# Designing a minibinder against an AbiEi antitoxin

A phenylalanine in a surface loop, directly after an isoleucine and a proline, was the landmark of this binding site. The target was a Micrococcales transcriptional regulator, the AbiEi antitoxin of a type IV toxin-antitoxin system, and the sequence used may represent just one domain.

Target sequence: MTVLTLDSARAAGLRKEEVYRMVEAGELERIGRGVYIRPGQVDPFLASLAGATAVKPMATMCLTSALVHHGLSDEIPFDTDVALPRGTRFPAGFEHVRWHSFDPSTFTAGRRRLAHDLELWVYSAERTIVDAYRLAHREGVDQAHEALRRWVRTPGNSPASLLRTAALFPRSVTTIRETLQVLL

Starting binder, a helical protein of 64 residues: MSKKEKKETLEKTEEIFLEVAAKYAGESIKSLMKKVVKKVLKKFPSVTKTDAQYFFLMFMKKYN

A model of the two together, with the target as the first chain:
Amino acid sequence: MTVLTLDSARAAGLRKEEVYRMVEAGELERIGRGVYIRPGQVDPFLASLAGATAVKPMATMCLTSALVHHGLSDEIPFDTDVALPRGTRFPAGFEHVRWHSFDPSTFTAGRRRLAHDLELWVYSAERTIVDAYRLAHREGVDQAHEALRRWVRTPGNSPASLLRTAALFPRSVTTIRETLQVLL
Amino acid sequence: MSKKEKKETLEKTEEIFLEVAAKYAGESIKSLMKKVVKKVLKKFPSVTKTDAQYFFLMFMKKYN
């Protein structure tokens, strides 16, 4: 992990003053309250998620950011969209993270490691599409439709898998099923 | 930053990207990224080097 917290810096023998000096020198970048990265040693696409995960292990990339990750959107989000279970306090000072509070009872549904060698998490394409419809009133229904249209055209994607995931969210499943019927 | 300020920052960054890409056509991707990042950081103090690199790479994907 290339993320440094004040706690991990202290454990590594760095005093708080040294961390602040490294930030002023451009050797570290502050990405959240007490959370730092070394520029050039972190994937720019993953920096905010890595910082979020370092302080909240349940952090999961969601919505527009996850759609872009899955190739289901061409948007260029300013912020990384990160979900935490409802009841979790949002960490302070993450200027490039958009926090979302998701229901704990379904939080882990579709939650996957981003890569085998990374302790970073993203929602599956199916869960992300379901969330796009579930939150369309806030995130925009056009984004959800575009994502679903792209997803159904990708070889190997199973409408049954999407509907299985959607069944966990009864208020959204009808809309998704009806839209699939139009697109298939 | 407000939602409006973030949108304007991203739009201005896209303008910088397009200006640099046009003016320095034929230079390496690394050279273009360095120029874009430098201009973005000068214009937007709240943006980190890593964020500016992120935006550059996203615009490279969009326009290529």

All structures and changes in binding were predicted by computation, and none was checked by experiment. Each variant was built from the best binder so far, called the reference, and compared with it. Substitutions were made only in the binder.

## Phe55→Met and Lys61→Arg

As I read the prediction, Phe55→Met with Lys61→Arg was a large loss for binding. Both positions lay in helix 3, where Phe55 had rested against target Phe78 and Lys61 had only grazed target Phe45. The variant could not be placed reliably on the target, so there were no new contacts to explain the loss or assign it to either substitution. The starting design remained the reference.

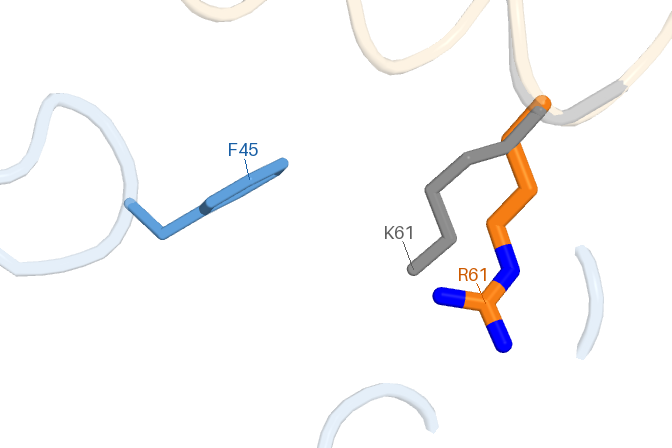
Lys61→Arg near target Phe45, with the variant laid onto the earlier design's pose, the old side chain in gray, the new in orange and the target in blue. Here and below, any dashes link polar atoms that lie close in one sampled model; the text goes by what most predictions agree on, which may be fewer bonds.

## Lys49→Tyr

In the Lys49→Tyr variant, the binder's predicted hold on the target was stronger. Lys49, at the start of helix 3, had made a backbone hydrogen bond to target Glu29. Tyrosine kept that bond and also lay against target Pro39. Aromatic rings pair well with proline rings, which probably accounted for the gain. This variant became the reference.

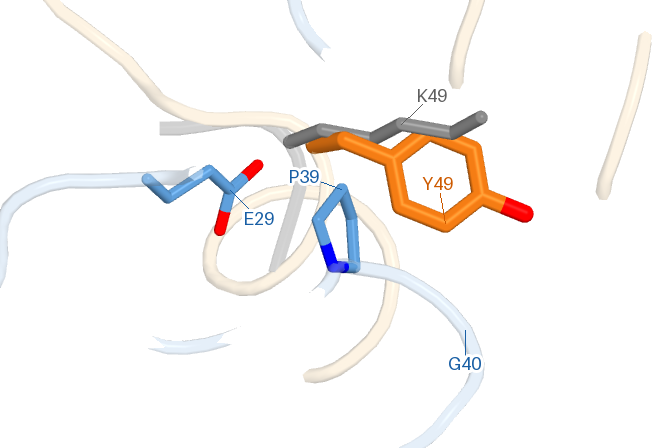
Lys49→Tyr with target Glu29, Pro39 and Gly40.

## Thr50→Tyr, Phe55→Leu and Leu57→Tyr

If Thr50→Tyr, Phe55→Leu and Leu57→Tyr were made together, binding would be expected to suffer badly. Along helix 3, Thr50 had hydrogen-bonded to target Glu29 through both backbone and side chain while fitting against target Ile37 and Pro44. Phe55 and Leu57 had met target Phe78 and Phe45, respectively. No dependable arrangement emerged for the variant. Two bulky tyrosines may have crowded the interface, but no single cause was isolated, and the reference stood.

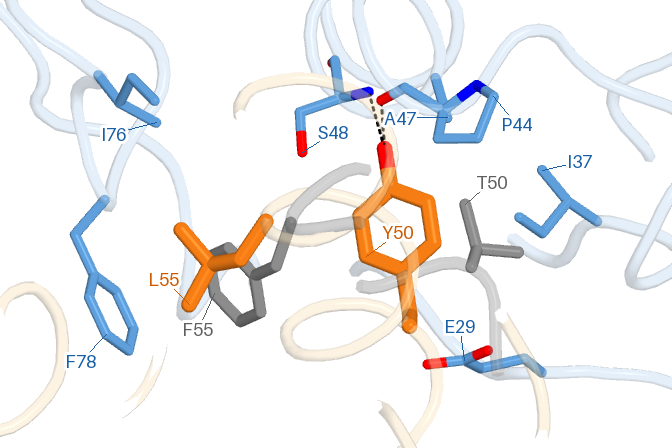
Thr50→Tyr and Phe55→Leu among target residues including Glu29, Ile37, Pro44 and Phe78.

## Met1→Leu, Leu10→Arg and Gln53→Asn

Relative to the reference, Met1→Leu, Leu10→Arg and Gln53→Asn were together predicted to be highly detrimental to binding. At the amino terminus, leucine lost methionine's contact with target Phe78. In helix 1, Leu10 had packed against target Ile76, whereas arginine merely brushed that residue and Phe78. Asn53 in helix 3 preserved the contact with target Pro44, but binder Lys6 stopped packing against target Asp79. Looser coverage of the target's hydrophobic loop was a plausible cause. All three substitutions were dropped.

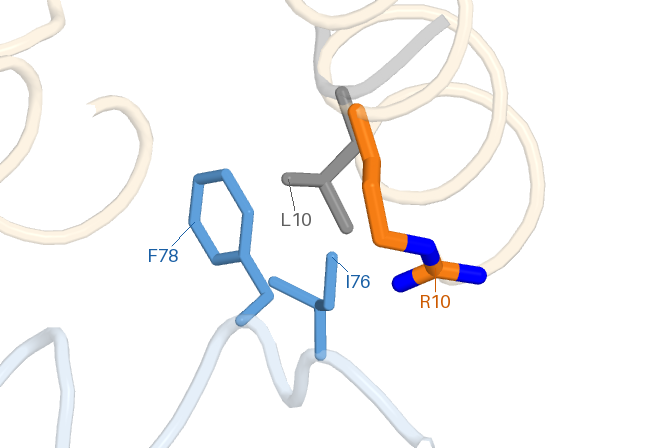
Leu10→Arg with target Ile76 and Phe78.

## Leu10→Trp and Tyr54→Phe

Given Leu10→Trp and Tyr54→Phe, the model expected diminished binding. Trp10 reached target Phe78 as well as Ile76. In helix 3, Tyr54 had lain against target Pro44 and Phe45 and hydrogen-bonded to the backbone of target Pro77. Phenylalanine touched target Phe45, Ile76, Pro77 and Phe78, but lacked the hydroxyl for that bond. Contacts near the binder's amino terminus also shifted, and its Lys6 lost a salt bridge to target Asp79. The added packing apparently did not repay the lost polar interactions, and the variant was set aside.

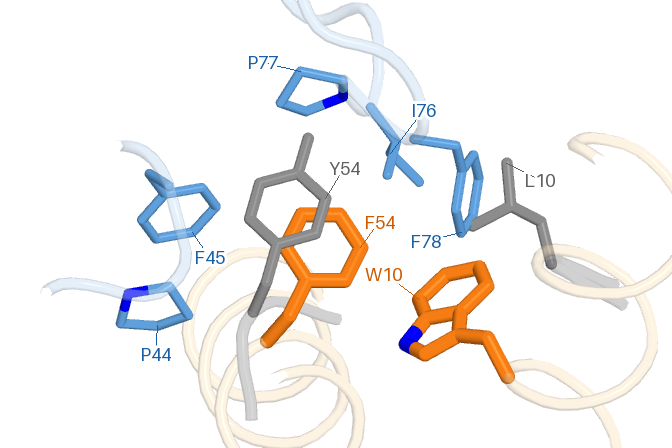
Tyr54→Phe and Leu10→Trp with target Pro44, Phe45, Ile76, Pro77 and Phe78.

## Lys61→Arg

Lys61→Arg alone made essentially no difference to predicted complex formation. Lys61 had no consistent partner in this reference, while arginine lay against target Phe45. A guanidinium group can stack on an aromatic ring, but here the contact seemed to be worth little. The reference kept its lysine.

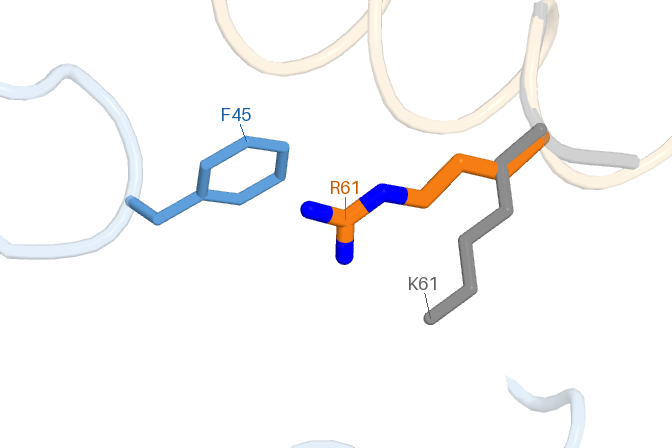
Lys61→Arg beside target Phe45.

## Tyr54→Arg and Lys62→Arg

To my eye, the prediction for Tyr54→Arg with Lys62→Arg showed a gain for binding. Arg54 retained tyrosine's packing against target Pro44 and Phe45, and hydrogen-bonded to the target backbone at Phe78 as well as Pro77. Farther along helix 3, Lys62 had only skimmed target Ile76, while Arg62 packed against it and bonded to the backbone of target Asp74. Binder Ser46 also gained a backbone hydrogen bond to target His96, and binder Met58 reached target Pro77.

Arginine combines a nonpolar stem with several hydrogen-bond donors, which probably suited a loop offering both hydrophobic side chains and free carbonyls. Neither substitution was tested alone, so they shared the credit, and both entered the reference.

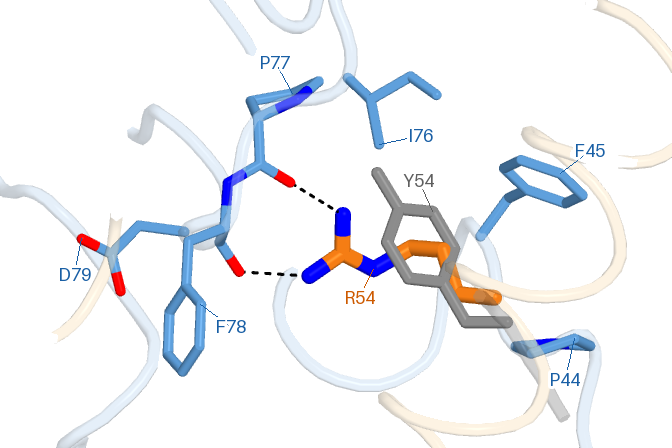
Tyr54→Arg with target Pro44, Phe45 and the stretch from Ile76 to Asp79.

## Thr50→Arg

In the Thr50→Arg variant, the modelled hold on the target was much weaker. Arginine formed a salt bridge with target Glu29, hydrogen-bonded to target Ser48 and touched target Ile31 and Ala47. However, it gave up threonine's two hydrogen bonds to target Glu29 and its fit against target Ile37 and Pro44. Binder Tyr49 lost both its contacts, and binder Ser46 its hydrogen bond. The long side chain probably unseated the start of helix 3, so that one new salt bridge cost a whole network. Thr50 stayed.

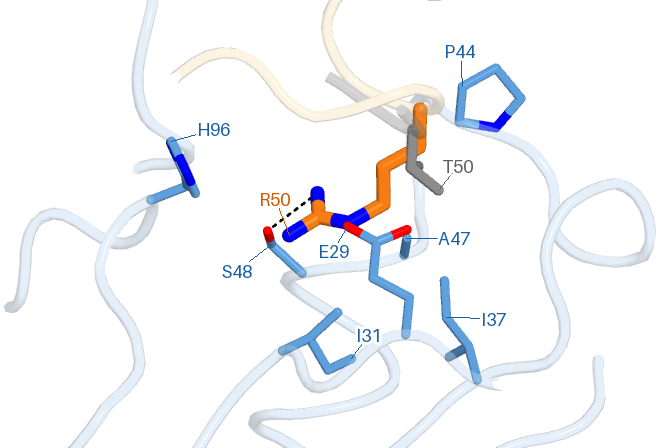
Thr50→Arg among target residues including Glu29, Ile31, Ile37, Pro44 and Ser48.

## Phe55→Leu and Arg62→Lys

If Phe55→Leu and Arg62→Lys were made, predicted binding would be more or less untouched. Leucine still met target Phe78, and lysine kept the contact with target Ile76 but lost the bond to target Asp74. Around target His96, hydrogen bonds from binder Ser46 and Asp51 gave way to contacts from binder Val47 and Thr48, while binder Leu57 reached target Pro44. Gains and losses may have cancelled, and neither substitution was adopted.

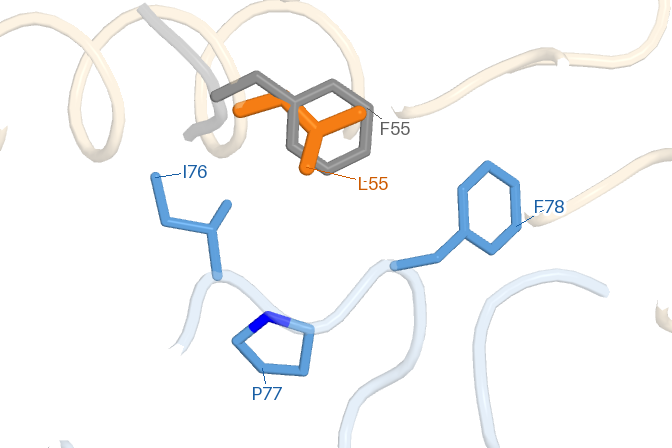
Phe55→Leu with target Ile76, Pro77 and Phe78.

## Lys61→Arg alongside Arg54 and Arg62

Relative to the updated reference, Lys61→Arg was predicted to be neutral for binding. Arginine again reached target Phe45 where lysine had made no lasting contact. The same result in two backgrounds suggested that an extra contact need not add useful binding energy. The reference was unchanged.

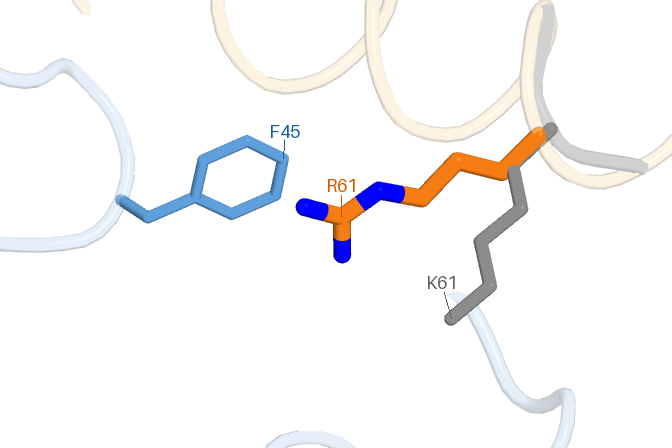
Lys61→Arg and the target's Phe45.

## Leu32→Gln and Met58→Asn

Given Leu32→Gln and Met58→Asn, the model expected greatly diminished binding. Met58 in helix 3 had spanned target Phe45, Ile76 and Pro77, of which the shorter, polar asparagine reached only Ile76. Binder Leu10 gained a contact with target Phe78. Position 32, in helix 2, had no regular target contact before or after, although glutamine might have disturbed the binder's own fold. Lost hydrophobic packing at position 58 was a likely contributor, but the two effects could not be separated. Both substitutions were discarded.

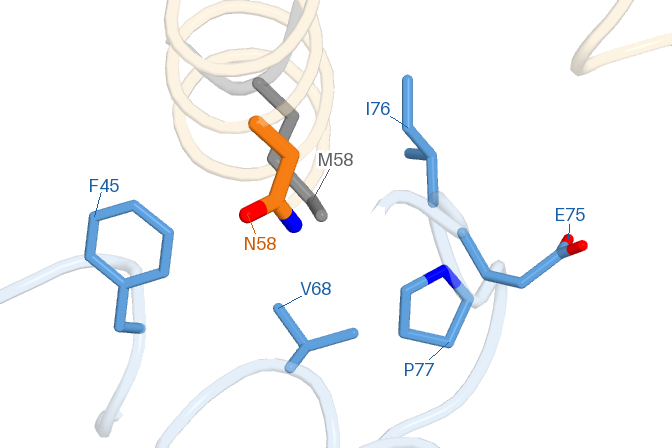
Met58→Asn with target Phe45, Val68, Glu75, Ile76 and Pro77.

## Phe55→Val and Met58→Arg

The computed consequence of Phe55→Val with Met58→Arg was a large loss in complex formation. Valine still touched target Phe78, though binder Met1 no longer did. Arg58 kept methionine's contacts with target Phe45 and Ile76 but not Pro77. A charge on this nonpolar patch was probably costly, and valine, which is small and poorly suited to helices, may have added to the damage. The reference was retained.

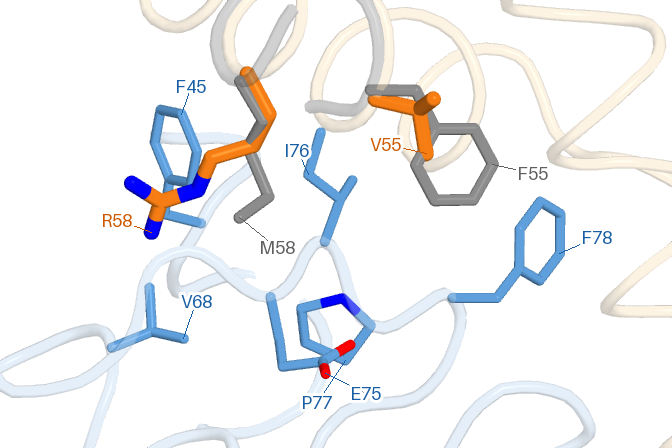
Met58→Arg and Phe55→Val among target residues including Phe45, Ile76, Pro77 and Phe78.

## Met58→Lys

I read Met58→Lys as a predicted loss for binding. Like arginine, lysine reached target Phe45 and Ile76 and missed Pro77. This single substitution isolated position 58 and supported the inference that the patch preferred a long, nonpolar side chain, since all three polar or charged replacements had covered less of it. Met58 stayed.

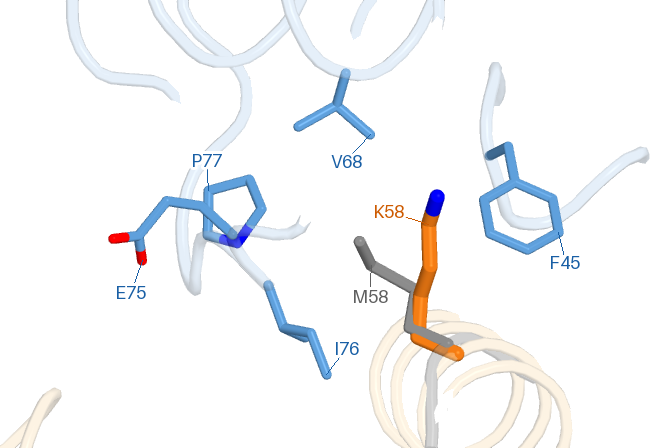
Met58→Lys with target Phe45, Val68, Glu75, Ile76 and Pro77.

## Tyr49→Lys, Asp51→Arg and Phe59→Leu

With Tyr49→Lys, Asp51→Arg and Phe59→Leu, all in helix 3, the binder's predicted hold was weaker. Asp51 had packed against and hydrogen-bonded to target His96. Arginine did the same, and added a salt bridge to target Asp79, packing against target Phe78 and a bond to its backbone. Leu59 preserved the contact with target Ile76, and smaller shifts occurred elsewhere. Lys49 surrendered target Pro39, undoing an earlier gain, which may have contributed. Otherwise the contacts did not readily explain the decline. The variant was not kept.

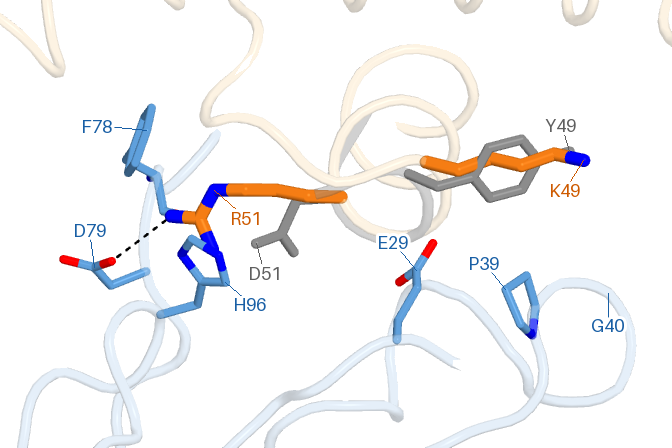
Asp51→Arg and Tyr49→Lys among target residues including Glu29, Pro39, Phe78, Asp79 and His96.

## Asp51→Asn, Phe55→Leu and Lys61→Arg

If Asp51→Asn, Phe55→Leu and Lys61→Arg were made, binding would be expected to improve. Asn51 kept both interactions with target His96 and added a hydrogen bond to the backbone of target Phe78. Leu55 still met target Phe78, and Arg61 reached target Phe45. Binder Thr48 replaced Ser46 in bonding to target His96, and binder Leu57 gained target Pro44.

An amide can donate a hydrogen bond to a carbonyl, which a carboxylate cannot. Because the other two substitutions had appeared in neutral variants, Asn51 was a plausible source of the gain, though it was never isolated. All three were carried forward.

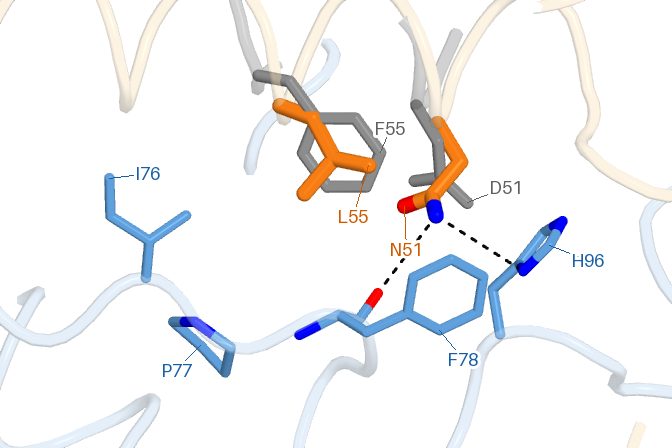
Asp51→Asn and Phe55→Leu with target Ile76, Pro77, Phe78 and His96.

## The resulting binder and the target's preferences

That variant was the best overall, with a confidently modelled interface and far better predicted binding than the starting design. It carried Lys49→Tyr, Asp51→Asn, Tyr54→Arg, Phe55→Leu, Lys61→Arg and Lys62→Arg.

Final binder: MSKKEKKETLEKTEEIFLEVAAKYAGESIKSLMKKVVKKVLKKFPSVTYTNAQRLFLMFMRRYN

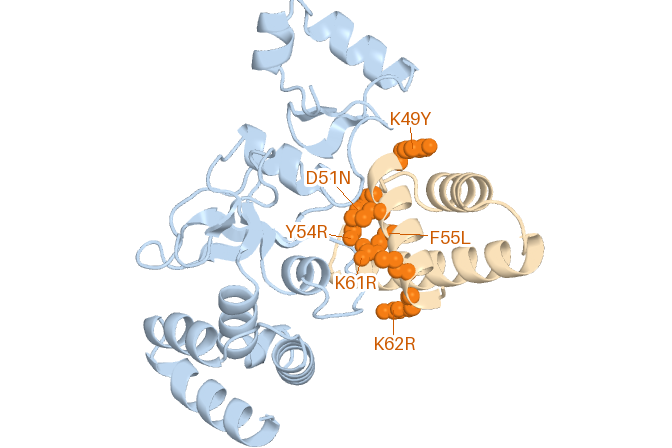
The whole final complex, with the target in pale blue, the binder in pale orange and side chains that differ from the start as orange spheres.

The predictions favored an interface carried by binder helix 3. At its start, they favored an aromatic residue at position 49 against target Pro39 and a small threonine at 50 bonded to target Glu29. The target backbone from Asp74 to Phe78 appeared to suit hydrogen-bond donors, with asparagine at binder position 51 and arginine at 54 and, less certainly, 62. The patch formed by target Phe45, Ile76 and Pro77 was best served by a long, nonpolar methionine at 58, while binder Met1, Leu10 and Phe59 helped cover target Ile76 and Phe78. Position 55 accepted phenylalanine or leucine, and position 61 lysine or arginine.

The predictions argued against bulky residues at binder position 50 and polar or charged ones at 58. More tentatively, they disfavored removing the donor at 54 or loosening the amino-terminal packing, and new salt bridges brought no net benefit in variants that also gave up established contacts.